# A helical minibinder against a clostridial STAS/SEC14 domain

The starting design was a 92-residue minibinder that laid its third, fourth and fifth helices, with their connecting loops, against a STAS/SEC14 domain-containing protein from Clostridia. All structures and binding outcomes here were estimated by computation, and none was measured.

Target, possibly one domain of the full protein: MERYEVGLKKKSFSLSYNGGEIWCEHLDSLYDKKELLKEKFHQDLLNIGRPSTSSFLAVVLDESDVDLEILELIVEGFVGLKKQIRKVVFVGLTAKMKNYIKKRKTSTLFAMTCIDDLEKAKEWLITK

Starting binder: SPFSLEQLEKILDKLKNSPEYKELLKEAKNNGPSEELSDLIDAIIEYVSDKSGKLSKEEIREFIQDRISEGDFDGLIAWMIQVVEDMIEDLQ

Co-folded model of the target and the binder:
């Protein structure tokens, strides 16, 4: 099994966390397979967009080669949903990509941040 | 922004560490926003509109009004915190 196939098989899921519900979006461990990452995200957007799915999102990107096109695709995916996303935390971005999110968040109607520790990211999602 | 750096820092502290703005939002749902809340909302709308280039003032105001009417205060406060943090950074 190629390394990226493990990432493709990871399921994204809803998680109850300390009095709140979050969605964990697994786009990690895809390495240089950018088109597969985009395809996986587009498929998961159907689930993210359901009214029953949490609007507090963790996007896990560790060990995936993420560029500006991919980040914008993800942000615009959330912007384009009929339901209102409330908070998004990105896990595993490079410093360059974190700087992009810092600038990009000024033009979204939901909070965005970057936290490299997944447990701390989950904590941020359920607090102010 | 009509707010000084010192005023924004006090607002940010209240947004993060006190129930004050959540209570102001709850009151606004039933009786319309107080002067204090209205002034902050107006400053946020102006700032976000200027920074976005894609979002009109009317779109941002409608978003805020919808969140208030739906009682979605935690999400709105998280977003307001982010905006106020950006406003502070721009003054430094």
């Amino acid at each position: 099994m190629e390394r990226y196939e493990v990432g493709l098989k990871k399921k994204s899921f809803s998680l109850s966390y300390n009095g709140g519900e979050i969605w964990c979006e697994h786009l990690d461990s895809l390495y240089d397979k950018k088109e597969l990452l985009k395809e996986k995200f587009h498929q998961d957007l159907l689930n993210i967009g359901r009214p029953s799915t949490s609007s507090f999102l963790a996007v896990v990107l560790d060990e995936s080669d993420v560029d500006l096109e991919i980040l914008e695709l993800i942000v615009e995916g959330f912007v384009g949903l009929k339901k209102q996303i409330r908070k998004v935390v990105f896990v595993g971005l490079t410093a360059k990509m974190k700087n992009y999110i810092k600038k990009r968040k000024t033009s979204t109607l939901f909070a965005m941040t970057c936290i490299d520790d997944l447990e701390k990211a989950k904590e941020w999602l359920i607090t102010k | 922004s009509p707010f000084s750096l010192e005023q924004l820092e006090k607002i940010l502290d209240k947004l993060k560490n006190s129930p004050e703005y959540k209570e102001l939002l709850k009151e606004a749902k039933n009786n319309g926003p107080s002067e204090e809340l209205s002034d902050l909302i107006d400053a946020i709308i102006e700032y976000v509109s200027d920074k976005s280039g894609k979002l009109s003032k009317e779109e941002i105001r409608e978003f805020i009004q919808d969140r208030i009417s739906e009682g979605d205060f935690d999400g709105l406060i998280a977003w307001m915190i982010q905006v106020v943090e950006d406003m502070i950074e721009d003054l430094q």

Binder Trp79 lay against target Leu109 and Phe110 and hydrogen-bonded to the backbone of Thr108. The binder's Leu55 and Phe63 also met target Leu109, its Phe63 and Arg67 touched target Gln84, and its Ser52 and Ala78 rested on target Ser107 and Lys87, respectively. Binder Gln82 lay along target Lys105 and bonded to the backbone of Met112. Salt bridges joined binder Lys54, Asp72, Asp86 and Glu89 to target Glu76, Arg86, Lys105 and Lys102, in that order.

## Helix 3, helix 5 and the Asp72 loop

The first variant put glutamate in place of Lys26 and asparagine in place of Val48, and was predicted to help binding greatly. Position 26 made no lasting target contact in either form. Val48 had only grazed target Thr106, whereas asparagine hydrogen-bonded to its backbone. Binder Ser52 and Arg67 gained hydrogen bonds to target Ser107 and Gln84, and binder Lys54 settled against Ser107, although Asp72 fitted less closely against target Arg86. An amide plausibly suited the exposed backbone, but neither mutation was tested alone. Both were carried forward.

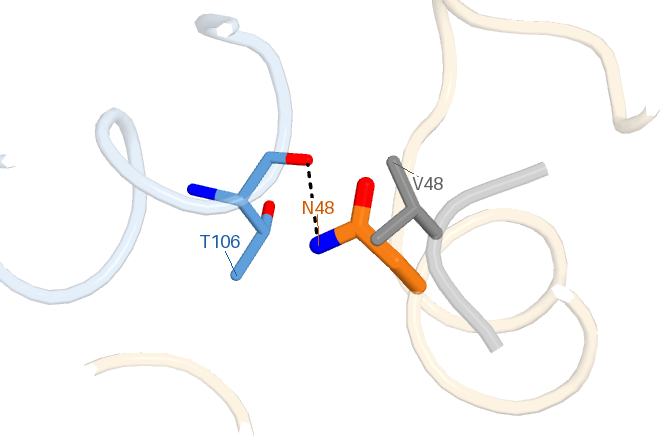
Asparagine in place of Val48 beside target Thr106, with the old side chain gray, the new one orange and the target blue. In every panel, a dashed line is a polar contact in that particular model; the text counts only contacts that most of the models share.

With methionine in place of Trp79, binding was expected to fall far below the running best. No reliable placement of the binder emerged. Methionine is hydrophobic, but lacks both the broad ring that had covered target Leu109 and Phe110 and a donor for the Thr108 backbone, which probably explained the loss.

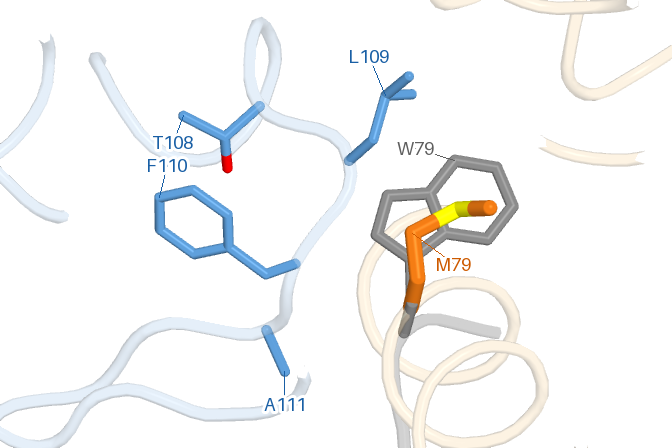
Methionine in place of Trp79, with target Thr108, Leu109, Phe110 and Ala111.

With glutamate in place of Asp72, the modelled interaction suffered severely. Aspartate had formed a salt bridge from its loop to target Arg86, and the variant could not be positioned with confidence. Since the charge was unchanged, the extra methylene group may have spoiled the geometry of the loop or the bridge.

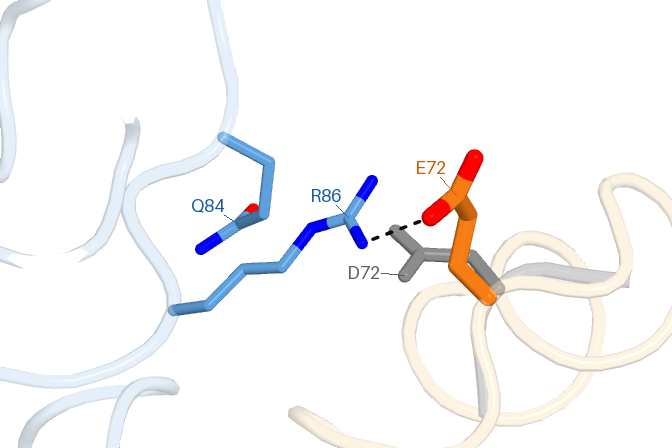
Glutamate in place of Asp72, with target Gln84 and Arg86.

## Helices 1 and 2 at the periphery

For alanine in place of Leu12, the computed verdict was improved binding. This helix 1 position had no persistent contact with the target before or after, so the contacts did not explain the gain. The mutation was kept.

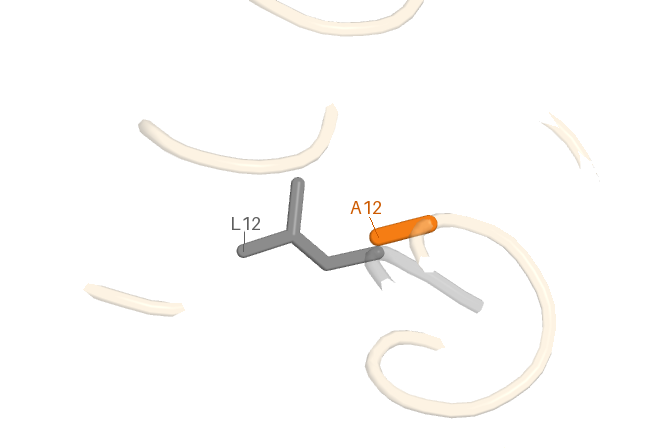
Alanine in place of Leu12, with no target residue near enough to draw.

Arginine in place of Lys22 seemed, in the prediction, to help binding. The helix 2 lysine had not engaged the target, but arginine lay against target Lys128. Binder Asp72 regained its close fit with target Arg86, and binder Asp74 met target Phe56. The longer side chain and flat guanidinium group may have extended the edge of the interface. This variant became the running best.

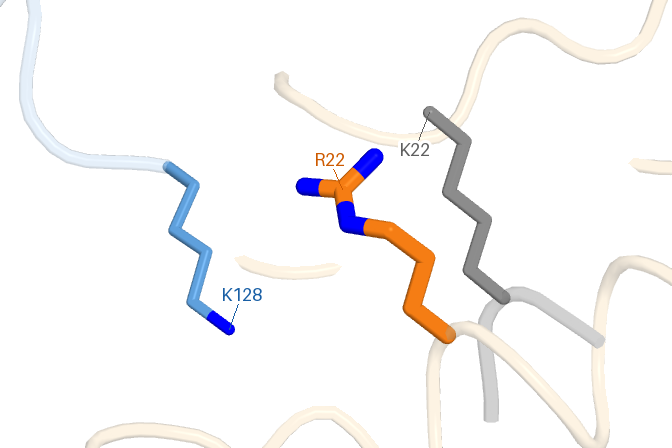
Arginine in place of Lys22, with target Lys128.

## The Leu55 loop and the face of helix 5

Once isoleucine stood in place of Leu55, binding was expected to decrease relative to the running best. Isoleucine kept leucine's contacts with target Ser107 and Leu109 and added Thr108, but binder Lys54 came away from Ser107. Branching next to the backbone may have disturbed the loop. Leucine stayed.

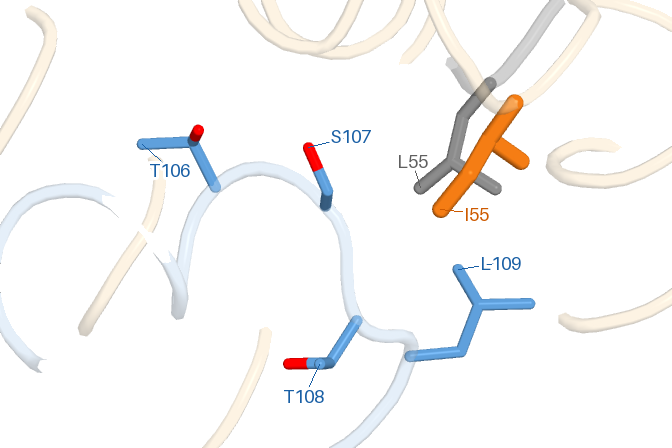
Isoleucine in place of Leu55, with target Thr106, Ser107, Thr108 and Leu109.

With tyrosine in place of Gln82, the predicted interaction suffered heavily. Glutamine had run alongside target Lys105 and bonded to the Met112 backbone, while the variant gave no dependable complex. A bulky, rigid ring probably could not fit that space and preserve the bond.

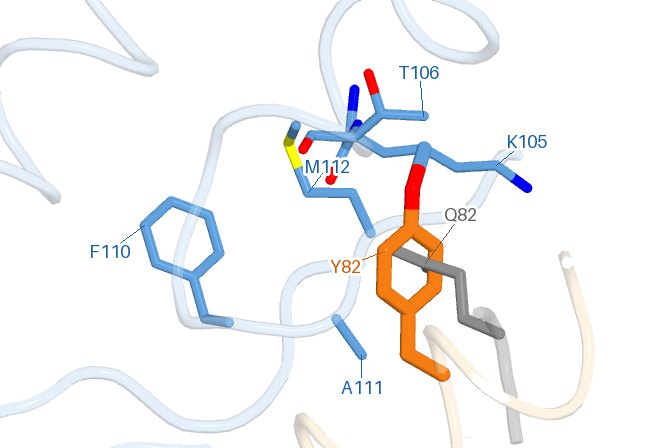
Tyrosine in place of Gln82, with target Lys105, Thr106, Phe110, Ala111 and Met112.

For aspartate in place of Ala78, the computed verdict was much weaker binding. Aspartate still touched target Lys87 and added a salt bridge to Arg86, but binder Asp72 and Asp74 lost their close contacts with target Arg86 and Phe56. Another carboxylate beside these two may have repelled them or competed for the arginine, costing more than the new bridge supplied.

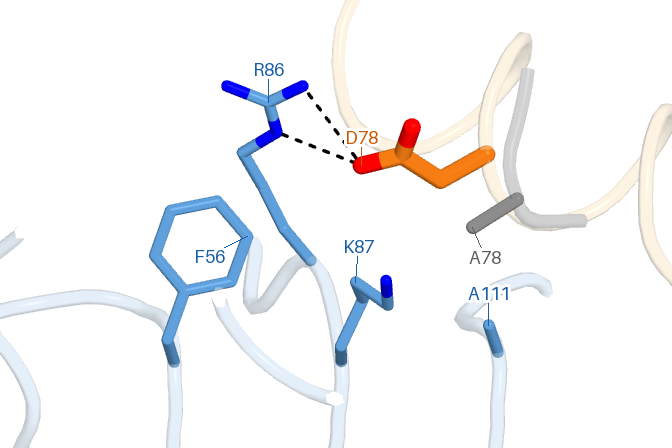
Aspartate in place of Ala78, with target Phe56, Arg86, Lys87 and Ala111.

Valine in place of Trp79 was predicted to hurt binding badly. Of tryptophan's target partners, valine retained Phe110 but not Leu109 or the Thr108 backbone. The binder shifted, and its Asn48 and Ser52 lost their hydrogen bonds to target Thr106 and Ser107. This suggested that the large indole also helped hold helix 3 in register.

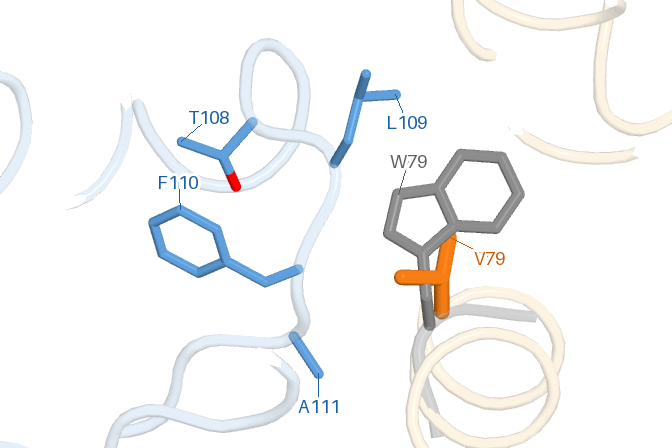
Valine in place of Trp79, with target Thr108, Leu109, Phe110 and Ala111.

## The flank formed by helices 3 and 4

With aspartate in place of Glu59 and glutamine in place of Phe63, binding was expected to drop well below the running best. Position 59 lost a faint contact with target Leu109, while position 63 kept Leu109 but left target Gln84. The binder moved, gaining contacts with target Thr106 and the Leu109 backbone but losing those from its Ser52 and Lys54 to target Ser107. Removing aromatic cover from a leucine was a plausible cause, though the two mutations were not separated.

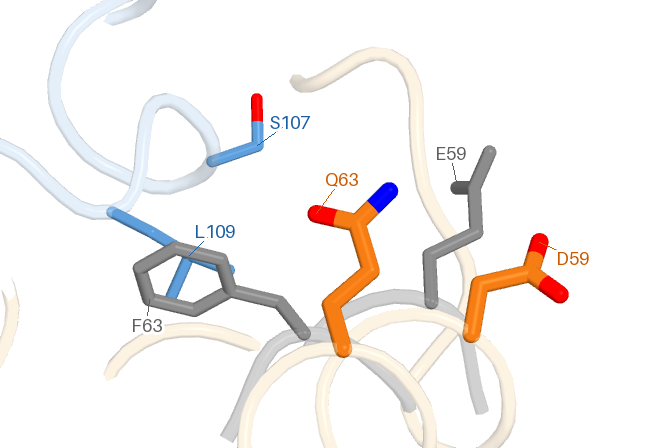
Glutamine in place of Phe63 and aspartate in place of Glu59, with target Ser107 and Leu109 and the old binder laid onto the new pose.

With arginine in place of Lys51 and threonine in place of Ser52, the modelled interaction suffered greatly. Position 51 no longer brushed target Thr106. Threonine touched target Thr106 and Ser107 but lacked serine's hydrogen bonds to the latter, and the bonds from binder Asn48 and Arg67 also disappeared. The added methyl may have crowded a tight polar junction, although arginine could have contributed.

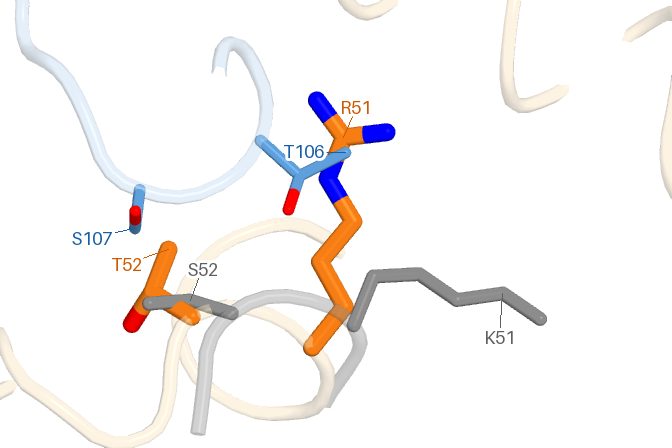
Threonine in place of Ser52 and arginine in place of Lys51, with target Thr106 and Ser107.

## Charged and polar sites around the interface

For lysine in place of Asp74, the computed verdict was weaker binding. This helix 5 position still met target Phe56 and now also reached target Lys128. Bringing two positive side chains together may have outweighed the added contact.

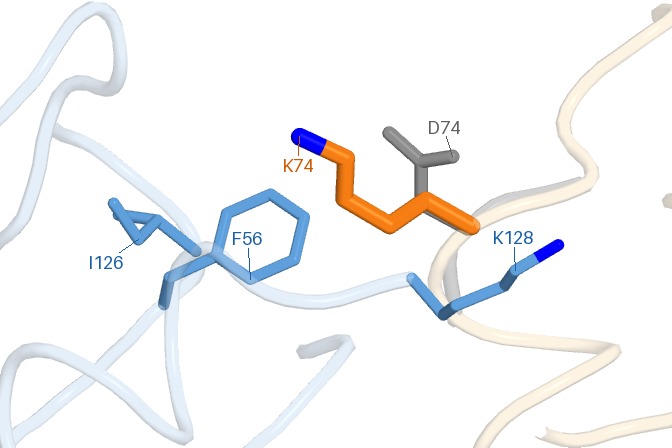
Lysine in place of Asp74, with target Phe56, Ile126 and Lys128.

Aspartate in place of Gln82 appeared neutral for predicted binding. It preserved the bond to the target's Met112 backbone, touched Ala111 and added a salt bridge with Lys105. Elsewhere, hydrogen bonds to target Ser107 and Gln84 were lost, perhaps cancelling the gain. The site seemed to accept a compact polar group more readily than tyrosine's ring. Glutamine was retained.

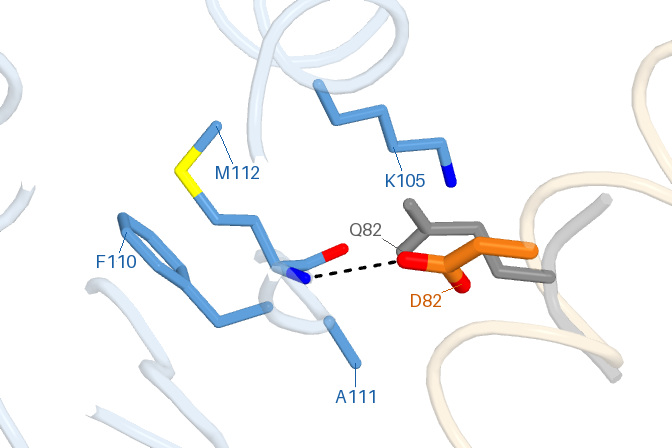
Aspartate in place of Gln82, with target Lys105, Phe110, Ala111 and Met112.

With glutamate in place of Lys54 and lysine in place of Glu89, binding was expected to decrease sharply from the running best. Lys54 had touched target Ser107 near the like-charged Arg104, and binder Glu89 had paired with target Lys102. The variant yielded no trustworthy arrangement. Turning that salt bridge into a repulsion may have outweighed any relief near Arg104, but neither reversal was tested alone.

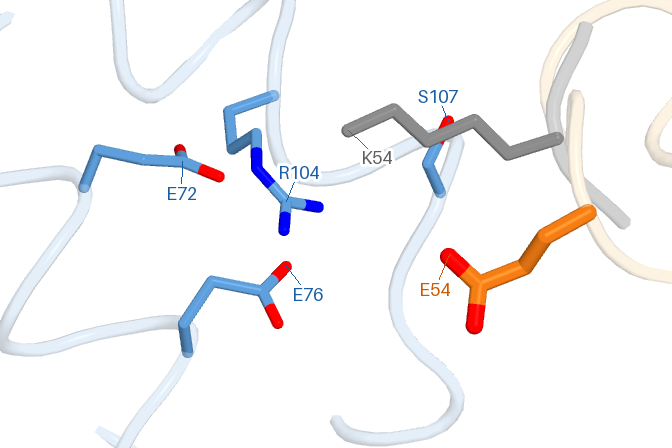
Glutamate in place of Lys54, with target Glu72, Glu76, Arg104 and Ser107 and the variant laid onto the earlier pose.

With asparagine in place of Asp72, the predicted interaction suffered severely. Aspartate had nestled against target Arg86 in a salt bridge, and its neutral counterpart left the binder's placement uncertain. Together with the glutamate result, this implied that both charge and length mattered.

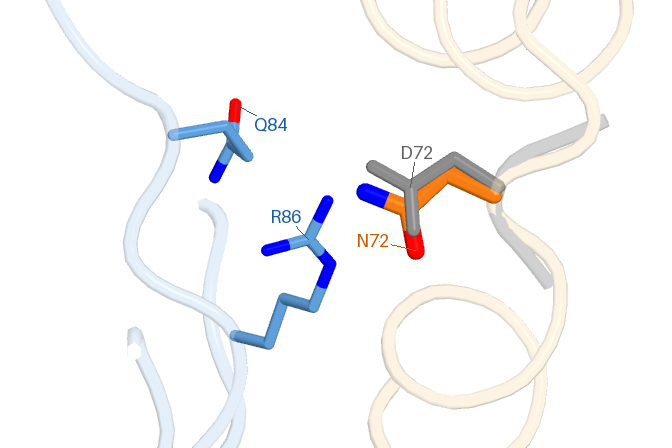
Asparagine in place of Asp72, with target Gln84 and Arg86 and the variant laid onto the earlier pose.

## The Leu109 patch and helix 1

For phenylalanine in place of Leu55, the computed verdict was steady binding. Like isoleucine, it added target Thr108 to Ser107 and Leu109. Binder Gln82 gained a hydrogen bond to the target's Lys105 backbone, while bonds from binder Ser52 and Arg67 were lost. The loop apparently tolerated bulk better than branching near the backbone. Leucine remained.

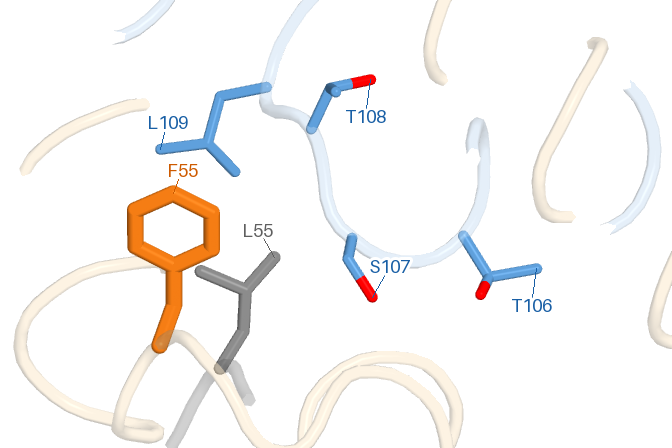
Phenylalanine in place of Leu55, with target Thr106, Ser107, Thr108 and Leu109.

Arginine in place of Lys16 seemed to leave predicted binding unchanged. The helix 1 lysine had made no stable contact, and arginine only skimmed target Lys128, probably too lightly to matter. It was not adopted.

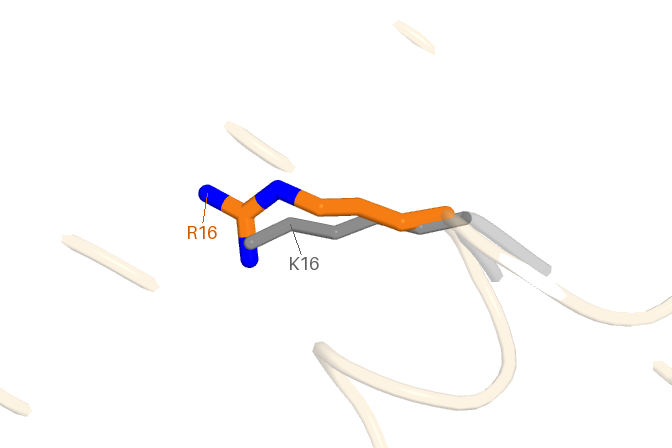
Arginine in place of Lys16, with no target residue near enough to draw.

With tyrosine in place of Trp79, binding was expected to fall far below the running best. Tyrosine retained target Leu109 but lost Phe110 and the Thr108 backbone bond, and binder Asn48 and Ser52 lost their hydrogen bonds too. Aromatic character alone seemed unable to replace the indole's shape and donor position.

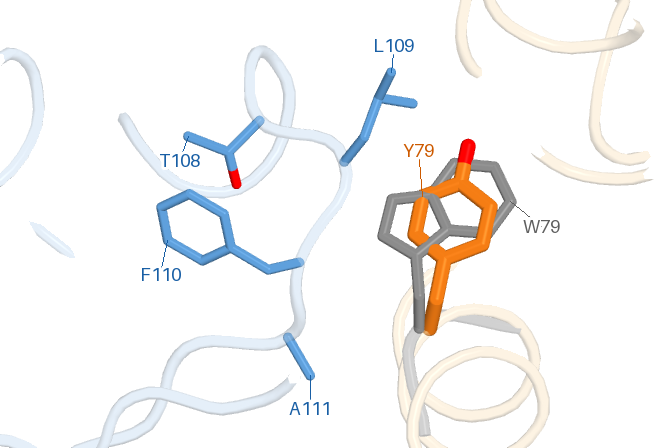
Tyrosine in place of Trp79, with target Thr108, Leu109, Phe110 and Ala111.

## The whole interface

The best design carried Ala12, Arg22, Glu26 and Asn48. It was predicted to bind far better than the starting design, with a confidently modelled interface.

Final binder: SPFSLEQLEKIADKLKNSPEYRELLEEAKNNGPSEELSDLIDAIIEYNSDKSGKLSKEEIREFIQDRISEGDFDGLIAWMIQVVEDMIEDLQ

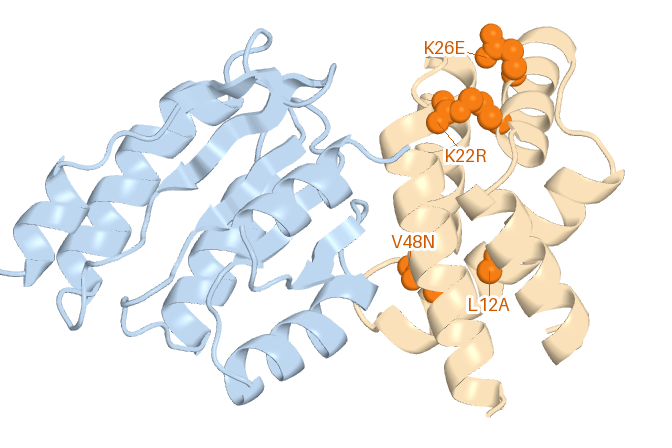
The final complex, with the target pale blue, the binder pale orange and the side chains that differ from the start as orange spheres.

The predictions favored a binder that gripped the target from Thr106 to Met112 with hydrophobic cover and hydrogen bonds. On the binder, this meant tryptophan at 79, leucine or phenylalanine at 55, and glutamine or aspartate at 82. Asn48, Ser52 and Phe63 belonged to the favored surface too, though their evidence came from paired mutations. The target's basic residues were best met by aspartate specifically at binder position 72, a small neutral alanine at 78 and arginine at 22. Binder Asp86 and Glu89 supplied further salt bridges, whose individual worth was untested.

The predictions argued against replacing the binder's Trp79, lengthening or neutralizing Asp72, and placing isoleucine at 55, a large ring at 82, an acid at 78 or lysine at 74. An added contact was of little predicted value when it displaced those already holding the interface together.